# Shaping a minibinder against MrkE

A phenylalanine sits on a loop at one edge of the binding site, beside a patch of leucines bordered by polar side chains. This surface belongs to the target, the response regulatory domain of MrkE from Klebsiella pneumoniae, and a 94-residue minibinder meets it mainly through two helices. All structures and outcomes here are computed predictions, not measurements.

Target sequence: KVIIVEDEFLAQQELSWLINTHSQMEIVGSFDDGLDVLKFLQHNKVDAIFLDINIPSLDGVLLAQNISQFAHKPFIVFITAWKEHAVEAFELEAFDYILKPYQESRIINMLQKLT

Starting binder: SDLDVDLDFDDEGLSEEELKRRYEELFLELGERVLRRLGNSPELQEVLKLYNFNKRQIRRIVEGKDPLVKTKADARKYMKQYIIIFQVIVKGVQ

Backbone model:
Amino acid sequence: KVIIVEDEFLAQQELSWLINTHSQMEIVGSFDDGLDVLKFLQHNKVDAIFLDINIPSLDGVLLAQNISQFAHKPFIVFITAWKEHAVEAFELEAFDYILKPYQESRIINMLQKLT
Amino acid sequence: SDLDVDLDFDDEGLSEEELKRRYEELFLELGERVLRRLGNSPELQEVLKLYNFNKRQIRRIVEGKDPLVKTKADARKYMKQYIIIFQVIVKGVQ
Repeated sequence: KVIIVEDEFLAQQELSWLINTHSQMEIVGSFDDGLDVLKFLQHNKVDAIFLDINIPSLDGVLLAQNISQFAHKPFIVFITAWKEHAVEAFELEAFDYILKPYQESRIINMLQKLT
Repeated sequence: SDLDVDLDFDDEGLSEEELKRRYEELFLELGERVLRRLGNSPELQEVLKLYNFNKRQIRRIVEGKDPLVKTKADARKYMKQYIIIFQVIVKGVQ
């Protein structure tokens, strides 16, 4: 079970298609706002989160830092145009950090390692 | 509600250091009220873990040890967000 956190509709659709086409993971939610993600995770366990750092309301790194404190800690994959947060992603032990624009092969390789 | 704090107080005339202290005070007040309200509830341990984590991150900003916080505006942004995240999580527990 996975969720996508991305505020651009076409980017969200593209990532959803790649996940559905190249993995057996179930997308159980797609969110364009970090606060809605926190509310969803209060009552739902997920195995992975695909997260853009630049989202409304909350910095994606601060969101990921708090999610990493949960008893059931999901894998966190950053997919973002912002490269200056790579150190913070490394420190919270993110599964992957993928820069936009990305090639489909980069996502496919990440999905293979995640499964 | 007792989970609301004034995150948009007038900070004109405050130094960056004074602004950081004011936000830290707001977070500690919120935390005290939350933990008192939870008492011995089953959610206490998870909320306490999140409280202590966010307290430490706020302390890093106050001490000037967070590399993302370089200006008064950065301090305002990140302090508010740490407090908001904690508020949302705690409200979801209630």

Each design makes swaps in the parent, the best binder so far.

## Leu68 to Arg, Ile89 to His

Swapping Leu68 to Arg and Ile89 to His puts the design behind in the prediction. Leu68, in a binder loop, rests against the target's His85, whereas arginine only grazes the target. On helix 3, histidine trades isoleucine's contacts with target Leu38 and Phe70 for a backbone hydrogen bond to Gln42. Lost nonpolar contact at either position may be the cost.

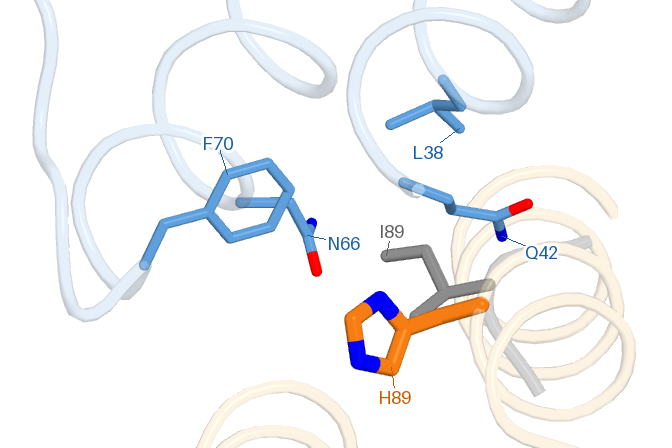
Binder Ile89 to His, with the old side chain gray, the new one orange, and target Leu38, Gln42, Asn66 and Phe70 blue. Dashes in these pictures mark polar contacts in a single prediction; a bond that most other predictions lack is treated as absent in the text.

## Glu46 to Tyr, Phe53 to Leu

With Glu46 to Tyr and Phe53 to Leu, both on helix 2, the design comes out far behind and cannot be placed reliably on the target. In the parent, Glu46 makes no lasting contact, while Phe53 lies across the target's Gln65, Asn66 and Gln69. Losing that ring is the likelier cause, though this pair cannot prove it.

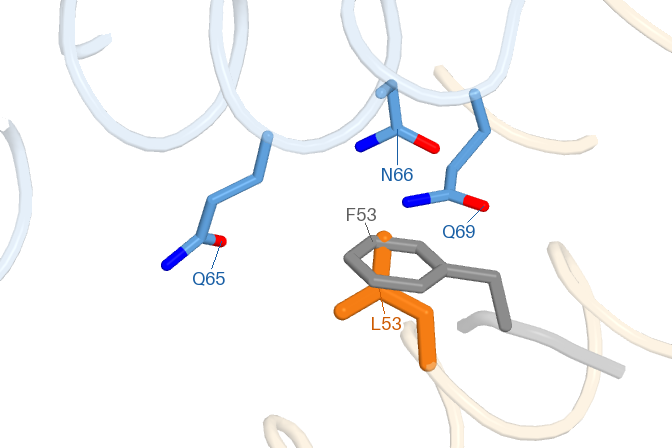
Binder Phe53 to Leu, with target Gln65, Asn66 and Gln69.

## Gln87 to Met, Ile89 to Phe

Gln87 to Met and Ile89 to Phe, on helix 3, come out about level with the parent, which stays. Position 87 has no steady contact either way. The new ring keeps target Phe70 and exchanges Leu38 for Gln42, suggesting room for a larger nonpolar group. Elsewhere, binder Asp66 approaches the like-charged target Glu88, which could offset a gain.

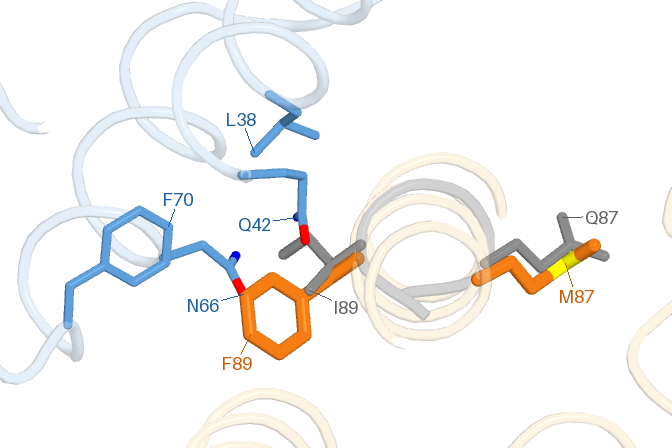
Binder Ile89 to Phe and Gln87 to Met, with target Leu38, Gln42, Asn66 and Phe70.

## Phe53 to Gln

Phe53 to Gln alone falls far behind in the prediction, leaving no dependable binding mode. Glutamine might seem a natural partner for the target's Gln65, Asn66 and Gln69. But amides also have flat faces, and a rigid ring probably covers them better than a flexible polar chain that must shed water.

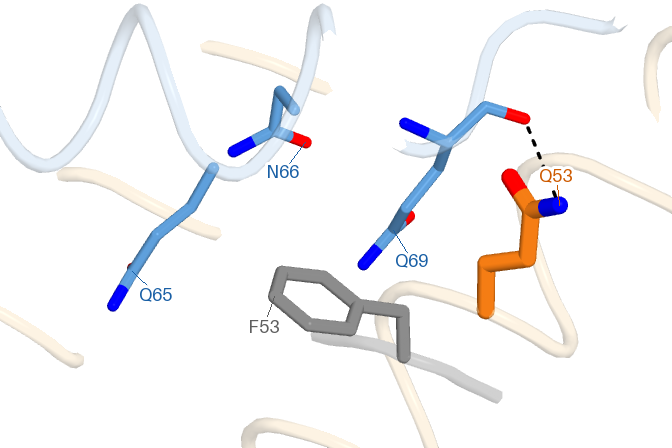
Binder Phe53 to Gln, with target Gln65, Asn66 and Gln69.

## Lys49 to Ala, Asn54 to Gln, Ile85 to Ala, Gly92 to Glu

Combining Lys49 to Ala, Asn54 to Gln, Ile85 to Ala and Gly92 to Glu leaves the design far behind, its placement uncertain. In the parent, Lys49 hydrogen-bonds to the backbone of target Gln69, and Asn54 to target Asn66. Ile85 nestles among the target's Leu38, Leu58, Leu62 and Asn66, while Gly92 skims its Gln42 and His43. Alanine at 85 could hollow out the interface, but no single swap can be blamed.

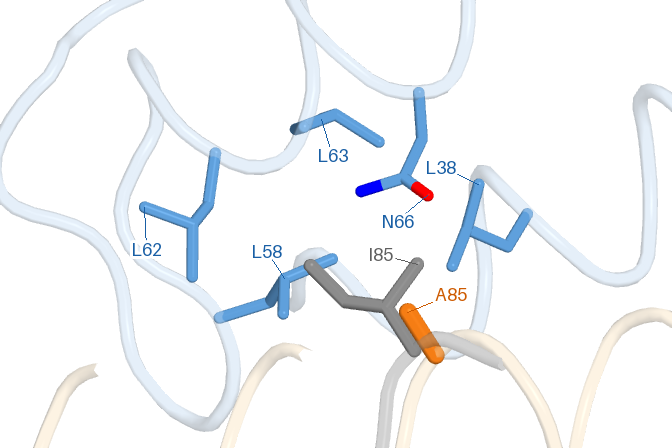
Binder Ile85 to Ala, with target Leu38, Leu58, Leu62, Leu63 and Asn66.

## Lys49 to His

Lys49 to His, on helix 2, comes out ahead in the prediction and is carried forward. Lysine lies along target Gln69 and bonds to its backbone, whereas histidine bonds to its side chain. A shorter, stiffer partner may give up less freedom in forming a hydrogen bond.

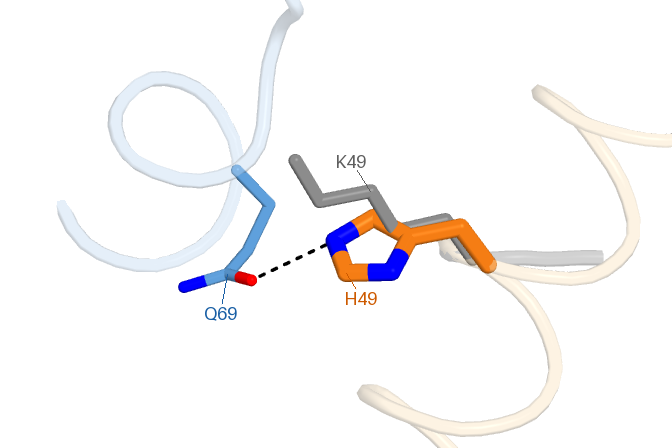
Binder Lys49 to His, with target Gln69.

## Lys20 to Ala, Gln81 to Ala

The design with Lys20 to Ala and Gln81 to Ala lands far behind its parent, with no trustworthy docked arrangement. Lys20, on helix 1, has no steady target contact. Gln81, on helix 3, touches target Leu58 and hydrogen-bonds to the backbone of Ser57 and Asp59. Alanine's side chain cannot make those bonds, which is the more plausible explanation.

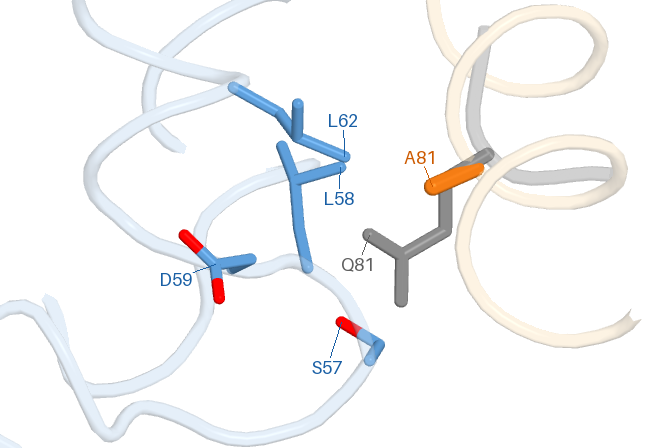
Binder Gln81 to Ala, with target Ser57, Leu58, Asp59 and Leu62.

## His49 to Asp, Leu50 to Phe, Val88 to Tyr, Ile89 to Phe

Together, His49 to Asp, Leu50 to Phe, Val88 to Tyr and Ile89 to Phe come out far behind, and the complex is too uncertain to read. The parent's His49 bonds to target Gln69, its Leu50 and Ile89 meet target Phe70, and its Val88 touches target Leu38 and Lys39. The added rings may crowd the interface, or aspartate may replace histidine poorly.

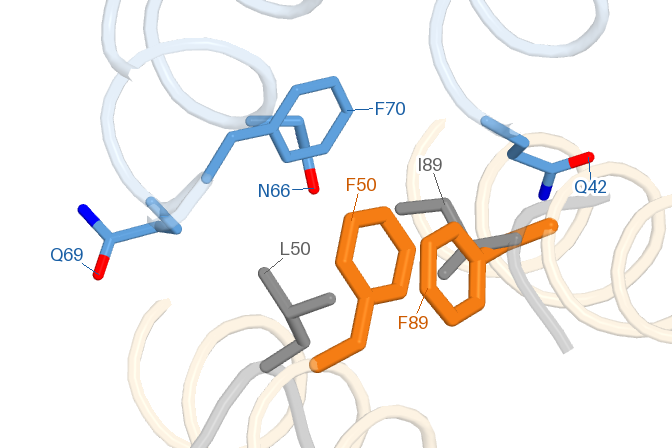
Binder Leu50 to Phe and Ile89 to Phe, with target Gln42, Asn66, Gln69 and Phe70.

## Leu50 to Phe, Val88 to Thr

Pairing Leu50 to Phe with Val88 to Thr moves the design ahead in the prediction, making it the parent. Phe50 keeps leucine's contacts with target Gln69 and Phe70 and also reaches Asn66. Thr88, valine-shaped but polar, stays against target Lys39 and leaves Leu38. Binder His49 now leans on target Gln69, and binder Ile89 gains contact and a backbone hydrogen bond with target Gln42. Broader coverage may explain the gain, which belongs to the pair.

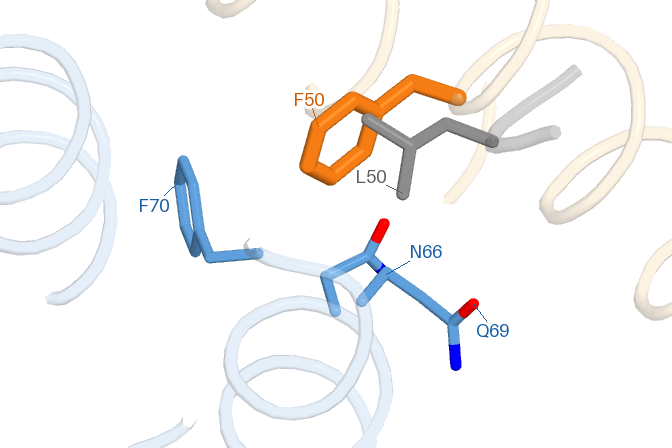
Binder Leu50 to Phe, with target Asn66, Gln69 and Phe70.

## Glu16 to Ala, Phe27 to Leu, Met79 to Ala, Ile84 to Leu

With Glu16 to Ala, Phe27 to Leu, Met79 to Ala and Ile84 to Leu, the design slips slightly behind. Positions 16 and 27 on helix 1 and 79 on helix 3 make no lasting target contact. Ile84 rests on target Leu35, while leucine merely brushes Leu35 and Ser57, a small loss that need not be the cause.

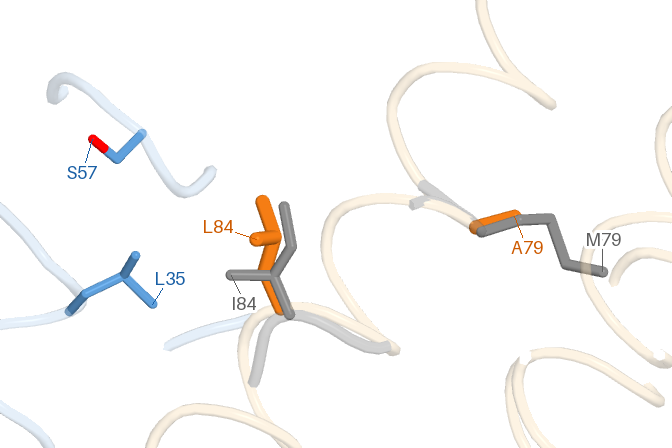
Binder Ile84 to Leu and Met79 to Ala, with target Leu35 and Ser57.

## Glu16 to Ala, Leu48 to Lys, Met79 to Ala, Ile84 to Leu

Glu16 to Ala, Leu48 to Lys, Met79 to Ala and Ile84 to Leu come out ahead, and all are carried forward. Leu84 again only brushes target Leu35, and the others, including position 48 on helix 2, have no steady contact before or after. Comparison with the previous design points to adding Lys48, keeping Phe27, or both. The contacts do not explain the gain.

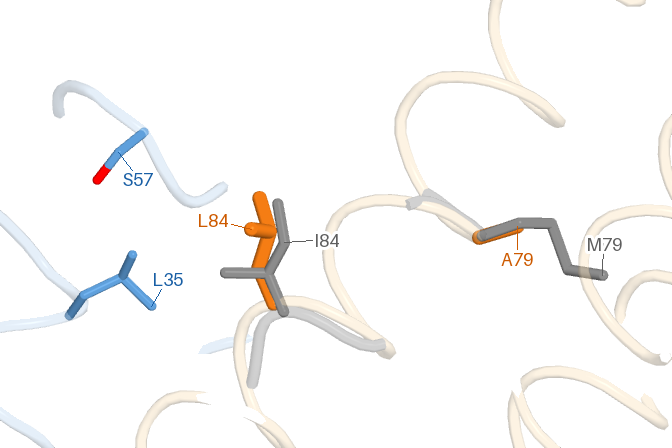
Binder Ile84 to Leu and Met79 to Ala, with target Leu35 and Ser57.

## Gly92 to Thr

Gly92 to Thr, late in helix 3, comes out behind in the prediction. Threonine keeps the backbone hydrogen bond to target His43 and adds contact with Lys39 and Gln42. However, binder Phe50 loses target Asn66, and binder Thr88 loses a contact it has in this parent with target Leu35. Added bulk may shift how the binder sits.

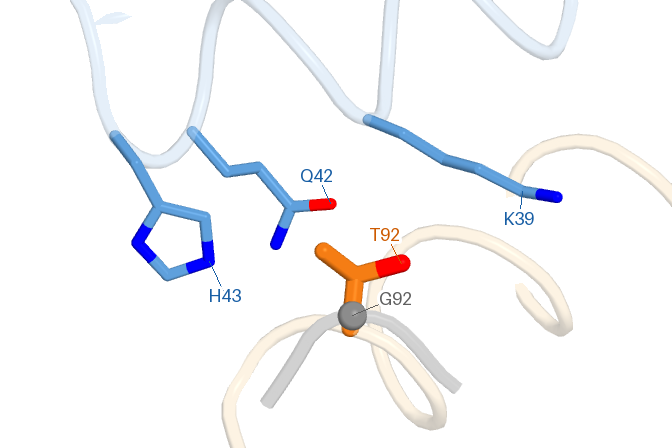
Binder Gly92 to Thr, with target Lys39, Gln42 and His43.

## Phe50 to His, Asn54 to His, Tyr78 to Phe, Gly92 to His

Swapping Phe50 to His, Asn54 to His, Tyr78 to Phe and Gly92 to His sets the design far behind. His50 no longer reaches target Asn66, although His54 still bonds to it. Phe78 lacks tyrosine's hydroxyl and loses the hydrogen bond to target Asp59. His92 adds contacts with target Lys39 and Gln42, yet binder Phe53, Ile85 and Thr88 lose target Asn66, Leu62 and Leu35, respectively. Gains at the edge apparently cannot repay a loosened centre.

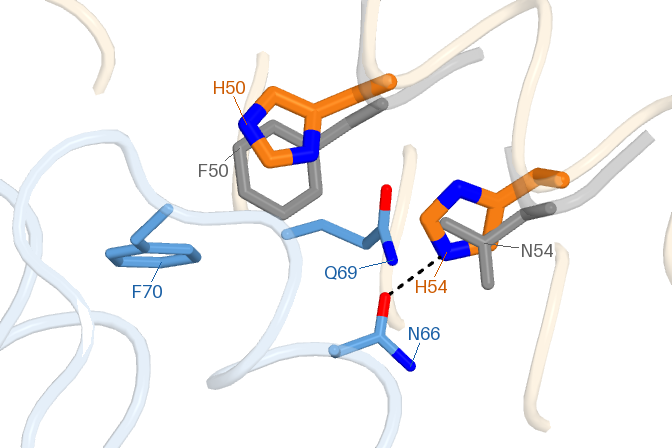
Binder Phe50 to His and Asn54 to His, with target Asn66, Gln69 and Phe70.

## Ile85 to Val

Ile85 to Val finishes behind the parent in the prediction. One carbon smaller, valine retains target Leu38, Leu58 and Asn66 but misses Leu62. Binder Tyr78 also loses its bond to target Asp59, and Thr88 its contact with target Leu35, though binder Leu68 picks up target His85. The leucine patch seems to need isoleucine's full reach.

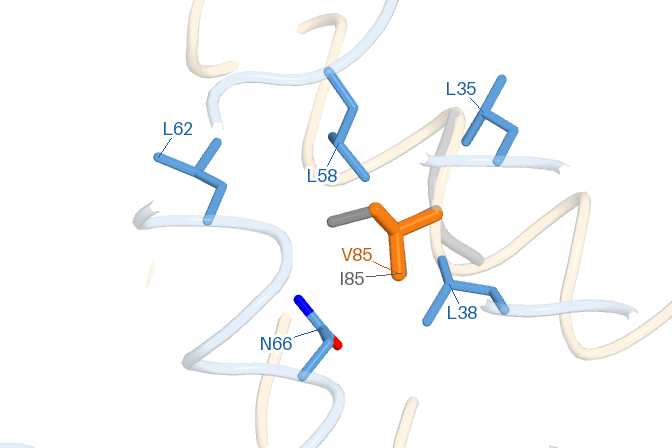
Binder Ile85 to Val, with target Leu35, Leu38, Leu58, Leu62 and Asn66.

## What the target wants

The best design carries Glu16 to Ala, Leu48 to Lys, Lys49 to His, Leu50 to Phe, Met79 to Ala, Ile84 to Leu and Val88 to Thr. It comes out far ahead of the start in the prediction, with moderate confidence in its interface.

Final binder: SDLDVDLDFDDEGLSAEELKRRYEELFLELGERVLRRLGNSPELQEVKHFYNFNKRQIRRIVEGKDPLVKTKADARKYAKQYILIFQTIVKGVQ

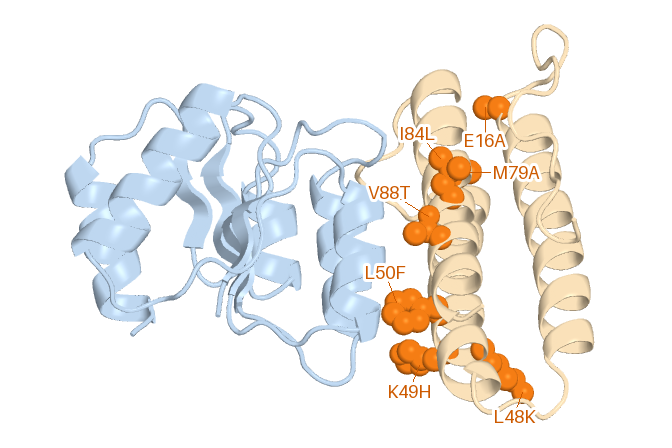
The final complex, with the target pale blue, the binder pale orange and side chains that differ from the start as orange spheres.

On binder helix 2, the predictions favor phenylalanine at 53 over the target's amides and histidine at 49 bonding to target Gln69. Alongside them, Asn54 bonds to target Asn66, and Phe50, favored together with Thr88, meets target Phe70.

On helix 3, they favor isoleucine at 85 filling the leucine patch, Gln81 and Tyr78 bonding to the target's Asp59 loop, a nonpolar side chain at 89 and glycine at 92. Binder Tyr82 contacts target Leu62 and Gln65 but is never varied.

The predictions argue against removing the ring at 53, shortening 85 or adding bulk at 92, and probably against stripping the amide from 81. A new contact at the rim is worth little if it loosens those at the centre.